A nanobody against the HPt domain of an Aliidiomarina protein

A tyrosine, set among leucines and an isoleucine, is the most distinctive residue of this helical site on an HPt domain-containing protein from Aliidiomarina. The binder is a 125-residue nanobody. Nothing here is measured: the structures and outcomes all come from computational prediction.

Target: MQGKDAQLDTELLQQYVEILGKEGIAASFITFESMCPQYLQELHGLMGLENETAIRQCAHKMKGSCRSLGFIRLGQSMEVIEKEQWTMAQLEARVSAWGPMMHEDIAAAKAWLANQT

Starting nanobody: QVQLQESGGGLVQAGGSLRLSCAASGRFDDILLMGWFRKAPGKEREFVAAILVGLDLIYYADSVKGRFAFSRDNAKNTVYLQMNSLKPEDTAVYYCVALVQFEDPSGQPKIHTYWGQGTQVTVSS

Structure prediction before any mutation:
């Protein structure tokens, strides 16, 4: 079983392949990939307003989307924003790191799926 | 630990409509997916429609797109399948499916697939 720092919940993804097929999961990854820039844009706007409550609510939504597709560490990073204490500097550093990590983990998910028979 | 109860099946003439429902009950941490499969005699079980709950993203098999509409009532842990423009080839036992997450006693997340007992849909010509 993968820990909190793992990229992917492959057990979950395997069950999705059984239920939805590889094409269904591929479509889900495309949908998630299209949602992420919108989430980041919303989050950056809220950071500019320093609206902590709305920032945490946005992180909650992002966390749910991540976990529903087995993106473990992406979801864990949003849970930190949602539930823990942070400074604006810490928040900005975390959000800046999330974007590259998201691209890496989506690529890993697509590669994982390509290797399923 | 989790029970899925389908209802709403029956006999209908071609071109008619039926609405299936599936209620989930019992103890679980999260429902990750709910959906519908169908099984006709002599055929393999076929995907019909499902929702990925965290993305609120609904999927349909090509054979039912435009005719079937999936919806969900979060408050009741219930999903519905509105089946319109029914054809004889839609005749099957329809099964609700749910992919549910639990934590085991050691705190590790475990994922289980649950199936309902099925509801018969018969479309006469």
């Amino acid at each position: 079983m993968q820990g909190k720092d793992a990229q992917l919940d492959t057990e979950l993804l395997q069950q999705y392949v059984e239920i939805l097929g590889k094409e269904g999961i591929a479509a889900s990854f495309i949908t998630f990939e299209s949602m992420c820039p919108q989430y980041l844009q919303e989050l950056h706007g809220l950071m500019g307003l320093e609206n902590e409550t709305a920032i945490r609510q946005c992180a909650h939504k992002m966390k749910g989307s991540c976990r529903s597709l087995g993106f473990i560490r992406l979801g864990q990073s949003m849970e930190v924003i949602e539930k823990e204490q942070w400074t604006m500097a810490q928040l900005e550093a975390r959000v800046s790191a999330w974007g590259p990590m998201m691209h890496e983990d989506i690529a890993a998910a697509k590669a994982w799926l390509a290797n399923q028979t | 630990q989790v029970q899925l109860q389908e209802s709403g099946g029956g006999l209908v003439q071609a071109g008619g409509s039926l609405r299936l429902s599936c209620a989930a009950s019992g103890r679980f941490d999260d429902i990750l997916l709910m959906g519908w499969f169908r099984k006709a005699p002599g055929k393999e079980r076929e995907f019909v429609a499902a929702i990925l709950v965290g993305l609120d993203l609904i999927y349909y098999a090509d054979s039912v797109k435009g005719r079937f509409a999936f919806s969900r009532d979060n408050a009741k842990n219930t999903v519905y399948l509105q089946m319109n423009s029914l054809k004889p080839e839609d005749t099957a036992v329809y099964y609700c499916v749910a992919l549910v997450q639990f934590e085991d006693p050691s705190g590790q997340p475990k994922i289980h697939t649950y199936w309902g007992q099925g509801t018969q849909v018969t479309v006469s010509s």

Numbering runs sequentially along each chain rather than following an antibody scheme. At the start, the nanobody's CDR1 and CDR3 cover the target's Leu12, Gln15, Tyr16, Ile19 and Leu20, helped by framework residues Phe37 and Phe47. CDR2 extends to the target's Ser28, Thr31, Met35, Ser65 and Leu69. Each variant makes one replacement in the best design so far and is compared with it.

1. We begin with p.Leu33Gly in CDR1, where the leucine rests against the target's Tyr16, Ile19 and Leu20. If this goes ahead, the starting design is predicted to remain by far the better binder. The variant cannot be placed on the target with confidence, so its contacts are unknown. Removing the side chain probably leaves a hydrophobic hollow and loosens the loop. Leu33 stays.

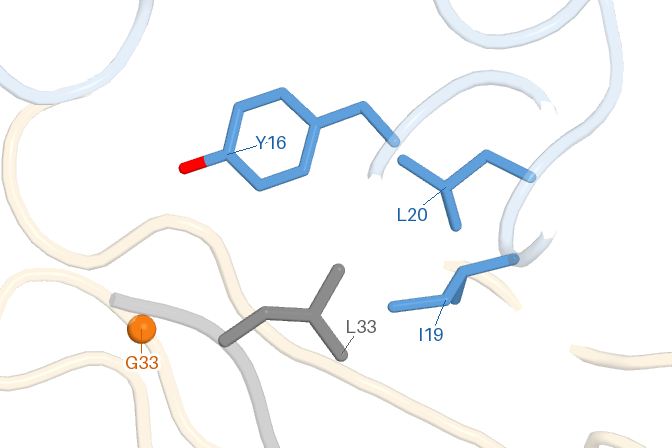
The replacement p.Leu33Gly beside Tyr16, Ile19 and Leu20, with the old side chain gray, the new residue orange and the target's residues blue. Here and below, any dashes link polar atoms that lie close in one sampled model; the description keeps to bonds found in a majority of the models.

2. In CDR3, p.Ile111Ser replaces a residue that touches the target's Leu12 and Gln15 and hydrogen-bonds to Gln15 through its backbone. My expectation is that this greatly strengthens binding. Serine keeps the backbone bond and adds one from its hydroxyl, while the nanobody's Thr113 loses its bond to Gln15 and Leu99 reaches the target's Leu12. A small polar side chain plausibly suits the glutamine amide better than a hydrocarbon does. Ser111 is carried forward.

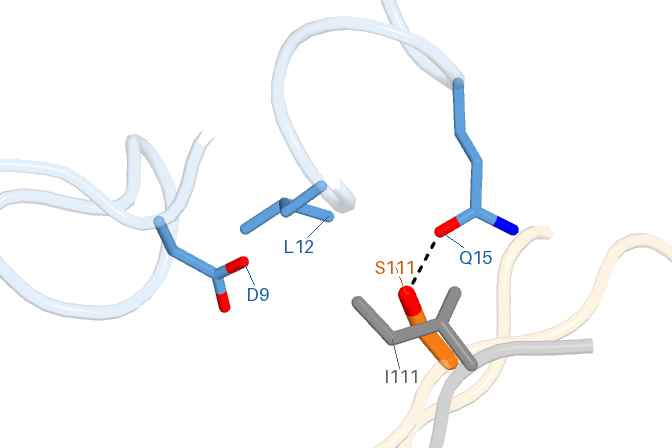
The replacement p.Ile111Ser with the target's Asp9, Leu12 and Gln15.

3. With p.Leu33Ile, an isomer replaces the leucine lying on the target's Tyr16, Ile19 and Leu20. On a first look, the change is neutral for predicted binding. Isoleucine meets the same residues, although the nanobody's Leu32 shifts from Leu12 to Tyr16 and its Leu99 leaves Leu12 and Ile19. Similar size and hydrophobicity seem to suffice. We keep leucine.

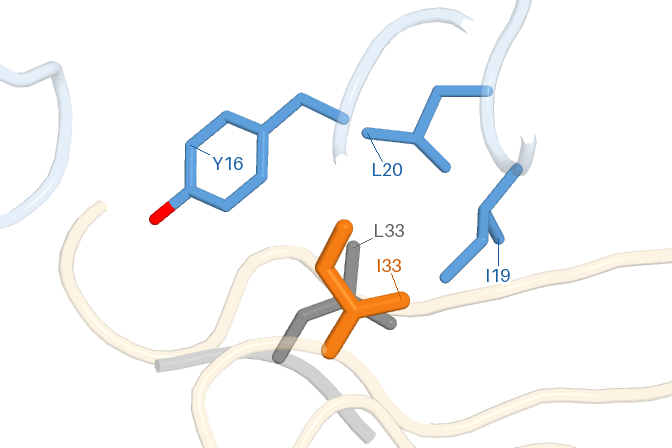
The replacement p.Leu33Ile with the target's Tyr16, Ile19 and Leu20.

4. The variant p.Leu33Tyr puts an aromatic ring on that same Tyr16, Ile19 and Leu20 patch of the target. Swap it in and the nanobody ends up a much weaker binder in the model. Tyrosine misses Leu20, and CDR3 suffers: Leu99 loses the target's Gln15 and Ile19, and Ser111 its side-chain bond to Gln15. The ring is probably too bulky, and a new backbone bond from the nanobody's Gly54 to Ser68 does not compensate. Leu33 stays.

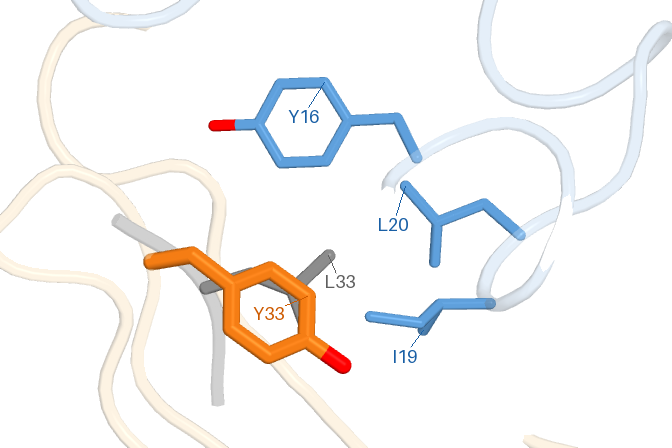
The replacement p.Leu33Tyr with the target's Tyr16, Ile19 and Leu20.

5. In CDR2, p.Leu52Tyr enlarges a residue touching only the target's Tyr16. With this replacement, the best design so far is predicted to be roughly matched. Tyrosine additionally reaches the target's Leu20, Ile25, Ser28 and Leu69 and hydrogen-bonds to the backbone of Gly24 and Ile25. The nanobody's Tyr59 loses a bond to Ser28, which, with the cost of fitting the ring, may cancel the gain. Leucine is retained.

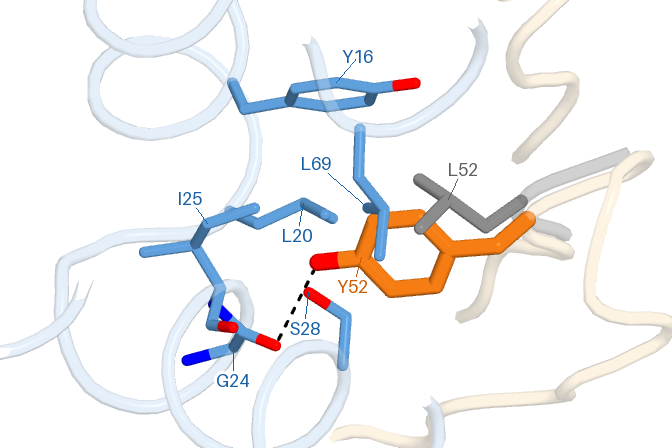
The replacement p.Leu52Tyr with the target's Tyr16, Leu20, Gly24, Ile25, Ser28 and Leu69.

6. Further along CDR2, p.Leu55Ile alters a side chain lying against the target's Met35, Ser65 and Leu69. The prediction is that this strengthens binding. Isoleucine keeps Met35 and Leu69 but trades Ser65 for Ser28 and Thr31. Branching nearer the backbone seems to fit this surface better, even though the nanobody's Leu57 leaves Thr31 and its Tyr59 loses a bond to Ser28. Ile55 is carried forward.

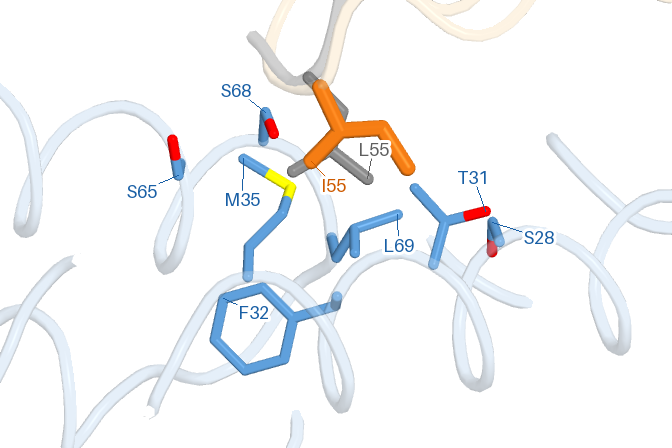
The replacement p.Leu55Ile with the target's Ser28, Thr31, Phe32, Met35, Ser65, Ser68 and Leu69.

7. Next, p.Leu52Val shortens a leucine that now touches the target's Tyr16 and Leu69. This appears to help binding in the model. Valine keeps only Tyr16, but the nanobody's Ile55 gains the target's Phe32 and Leu57 regains Thr31, while Tyr59 gives up Leu20 and a bond to the Gly24 backbone. The compact side chain may let its neighbors settle closer. Val52 is carried forward.

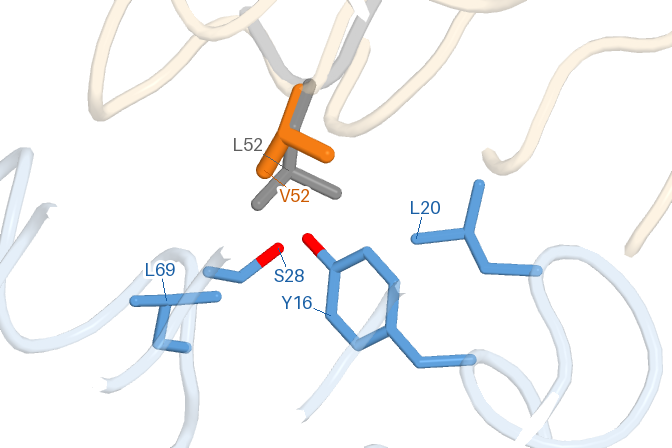
The replacement p.Leu52Val with the target's Tyr16, Leu20, Ser28 and Leu69.

8. The variant p.Gly54Phe adds a side chain to a CDR2 glycine whose backbone hydrogen-bonds to the target's Ser65. Put it in and the nanobody is expected to bind about as well as before. The bond survives and the ring lies on the target's Gly64, Ser65 and Ser68, while the nanobody's Val52 loses Tyr16. These small residues probably offer a ring little hydrophobic reward. Glycine stays.

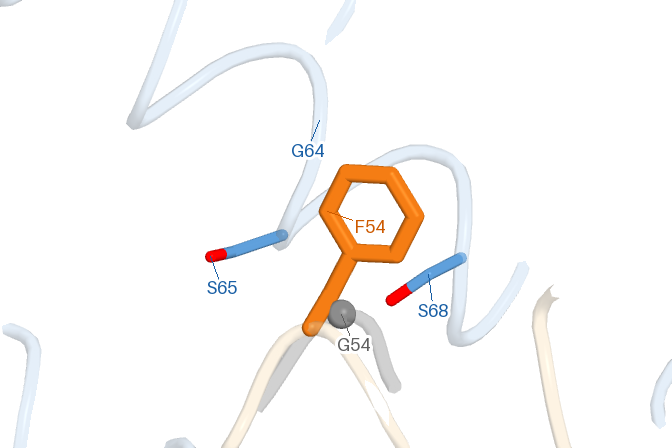
The replacement p.Gly54Phe with the target's Gly64, Ser65 and Ser68.

9. In CDR3, p.Leu99His replaces the leucine nestled against the target's Gln15, Tyr16 and Ile19. If it goes ahead, the best design so far remains far superior in predicted binding. Histidine touches Leu12, Gln15 and Tyr16 and hydrogen-bonds to Gln15, but Ile19 is lost, as is all hydrogen bonding between the nanobody's Ser111 and Gln15. The polar ring seems to cover the hydrophobic patch poorly and disturb its neighbor. Leu99 stays.

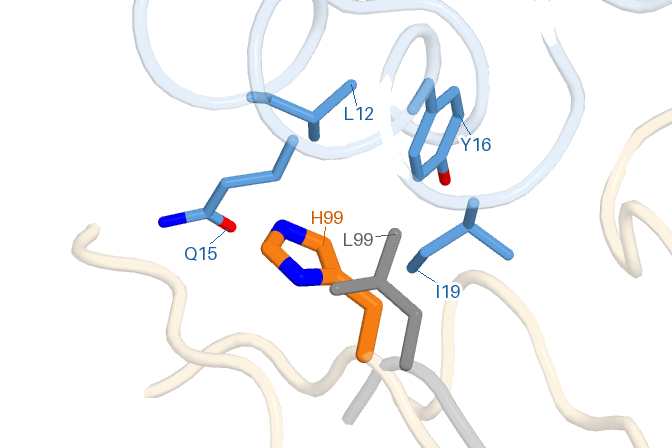
The replacement p.Leu99His with the target's Leu12, Gln15, Tyr16 and Ile19.

10. With p.Gly54Asn, a polar side chain replaces the glycine bonded to the target's Ser65. I expect this to leave binding essentially unchanged. Asparagine keeps the backbone bond and touches the target's Gly64 and Ser68, while the nanobody's Ile55 loses Phe32. Since phenylalanine fares similarly, the backbone probably matters more than the side chain here. We keep glycine.

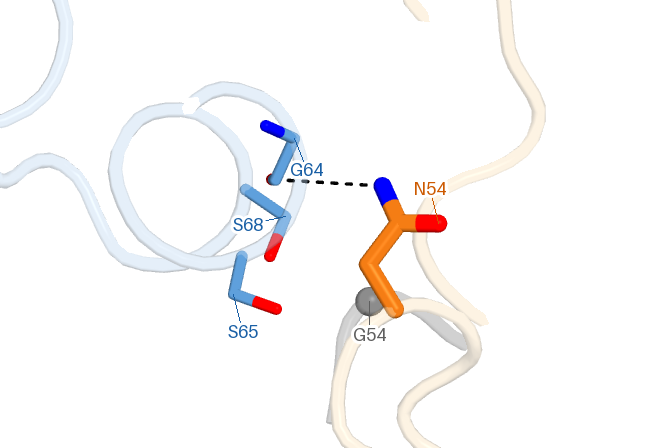
The replacement p.Gly54Asn with the target's Gly64, Ser65 and Ser68.

11. The variant p.Ser111Thr adds a methyl group to the serine whose backbone and hydroxyl both bond to the target's Gln15. It looks neutral for predicted binding. Threonine keeps the backbone bond but exchanges the side-chain bond for packing against Leu12 and Gln15. That hydroxyl bond is thus apparently dispensable, and the advantage over isoleucine may lie in being smaller and more polar. Ser111 stays.

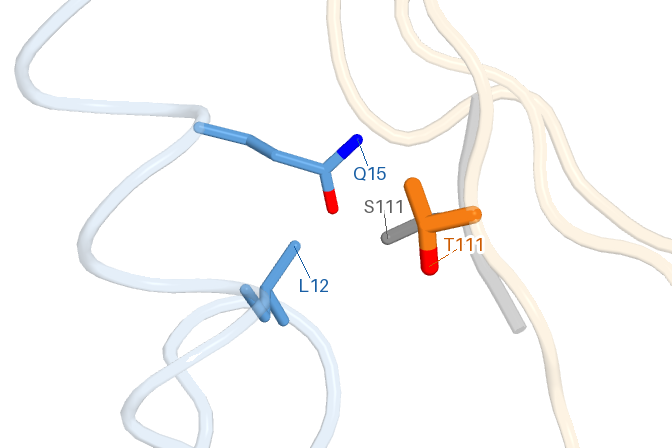
The replacement p.Ser111Thr with the target's Leu12 and Gln15.

12. The reversion p.Ile55Leu changes a residue now touching the target's Ser28, Thr31, Phe32, Met35 and Leu69. Swap leucine back and the nanobody ends up a weaker predicted binder. Leucine misses Thr31, and the nanobody's Leu57 loses Ala27 and Ser28, although Tyr59 gains bonds to the target's backbone. Isoleucine is favored with either leucine or valine at position 52, which suggests a real shape preference, and it stays.

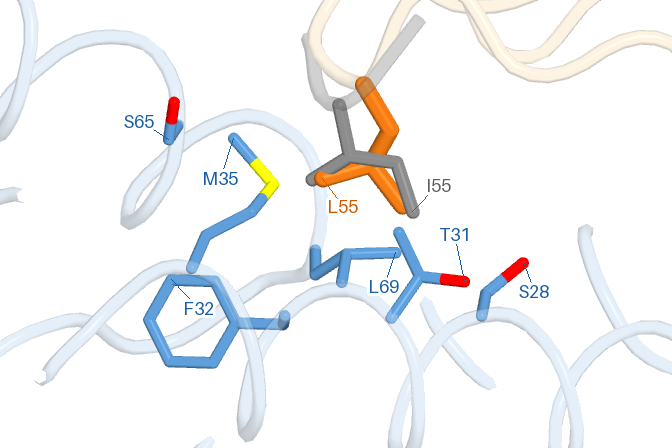
The replacement p.Ile55Leu with the target's Ser28, Thr31, Phe32, Met35, Ser65 and Leu69.

13. Nearby in CDR2, p.Leu57Ile replaces a leucine spanning the target's Ala27, Ser28 and Thr31. With this change, the best design so far is expected to remain the better binder. Isoleucine holds only Thr31, and the nanobody's Tyr59 leaves Gly24 while gaining hydrogen bonds to Ser28. Leucine, branching farther out, probably lies better along this helix, and it is retained.

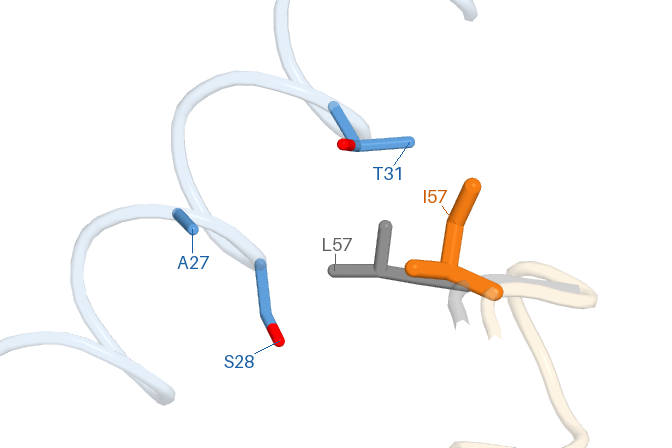
The replacement p.Leu57Ile with the target's Ala27, Ser28 and Thr31.

14. The variant p.Val52Asn puts an amide where valine touches the target's Tyr16. The prediction is that this weakens binding. Asparagine hydrogen-bonds to Tyr16, but the nanobody's Ile55 loses Phe32 and Leu57 loses Ser28. The new bond probably fails to repay the cost of taking an amide out of water and loosening the nearby packing. Val52 stays.

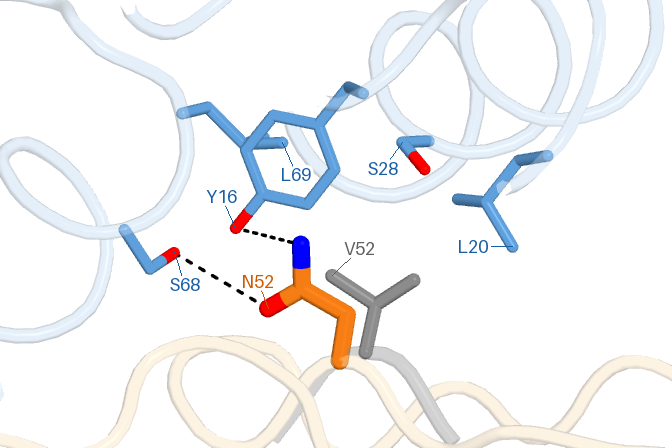
The replacement p.Val52Asn with the target's Tyr16, Leu20, Ser28, Ser68 and Leu69.

15. With p.Tyr59Trp, we enlarge the CDR2 ring resting on the target's Gly24 and Ala27. This appears neutral for binding in the model. Tryptophan keeps those contacts and adds Glu23, with nothing else changing. This edge of the site seems to have room for either ring without rewarding the extra area. Tyrosine stays.

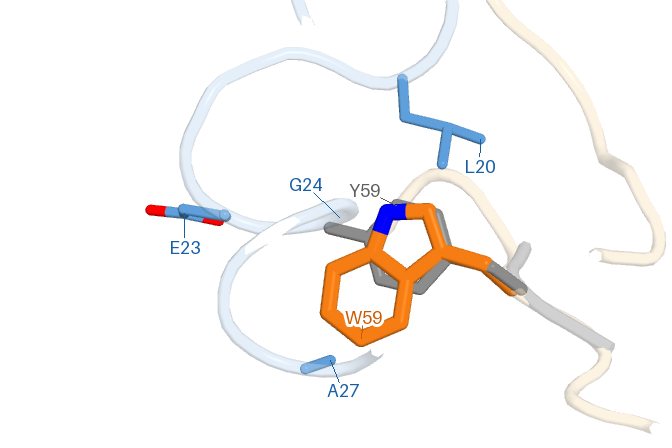
The replacement p.Tyr59Trp with the target's Leu20, Glu23, Gly24 and Ala27.

16. Back in CDR1, p.Leu33Val trims the leucine covering the target's Tyr16, Ile19 and Leu20. Put valine in and the nanobody is predicted to bind about as well as before. Valine touches only Tyr16, which the nanobody's Val52 now loses, so the contacts alone do not explain the tolerance. Given glycine and tyrosine, a moderate aliphatic side chain may matter more than its full reach. Leu33 stays.

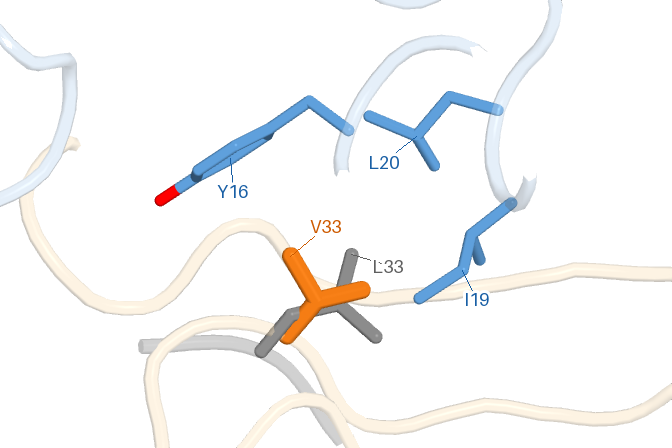
The replacement p.Leu33Val with the target's Tyr16, Ile19 and Leu20.

17. The variant p.Leu99Asp introduces a charge where leucine meets the target's Gln15, Tyr16 and Ile19. If it goes ahead, the best design so far is predicted to bind far better than the variant. Aspartate touches only Leu12 and Tyr16, and the nanobody's Ser111 loses its backbone bond to Gln15. As with histidine, a polar group seems ill suited to this patch, and burying an unpaired charge is costly. Leu99 stays.

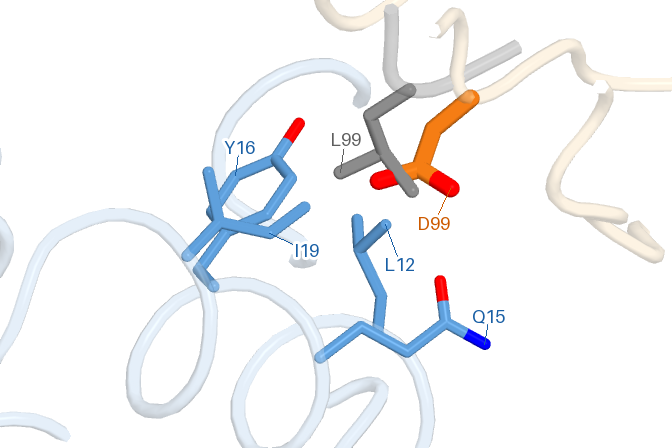
The replacement p.Leu99Asp with the target's Leu12, Gln15, Tyr16 and Ile19.

The best design overall is variant 7, carrying p.Leu52Val/p.Leu55Ile/p.Ile111Ser. It is predicted to bind far better than the starting nanobody, and its interface is modelled with confidence.

Final nanobody: QVQLQESGGGLVQAGGSLRLSCAASGRFDDILLMGWFRKAPGKEREFVAAIVVGIDLIYYADSVKGRFAFSRDNAKNTVYLQMNSLKPEDTAVYYCVALVQFEDPSGQPKSHTYWGQGTQVTVSS

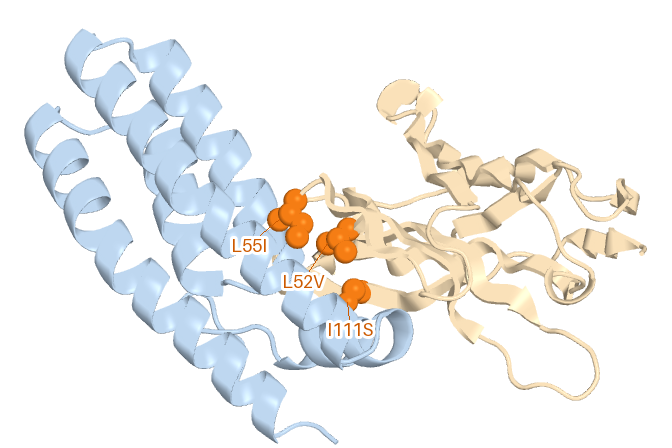
The final complex, with the target pale blue, the nanobody pale orange and the side chains that differ from the start as orange spheres.

For this target, the predictions favor aliphatic cover over its Tyr16, Ile19 and Leu20: leucine at nanobody position 99, and leucine, isoleucine or valine at 33, flanked by the untested Phe37 and Phe47. Beside the target's Gln15, they favor serine or threonine at 111, with the backbone hydrogen bond intact. In CDR2, shape matters, with a compact valine at 52 against Tyr16, isoleucine at 55 against Phe32, Met35 and Leu69, and leucine at 57 along Ala27, Ser28 and Thr31. Position 54 accepts varied side chains while its backbone holds the target's Ser65, and 59 takes tyrosine or tryptophan.

The predictions argue most strongly against glycine or tyrosine at 33 and histidine or aspartate at 99, and also against asparagine at 52 or the other isomer at 55 or 57. Extra contacts alone bring no predicted benefit, and a new hydrogen bond is best avoided where it costs hydrophobic packing around the target's Tyr16.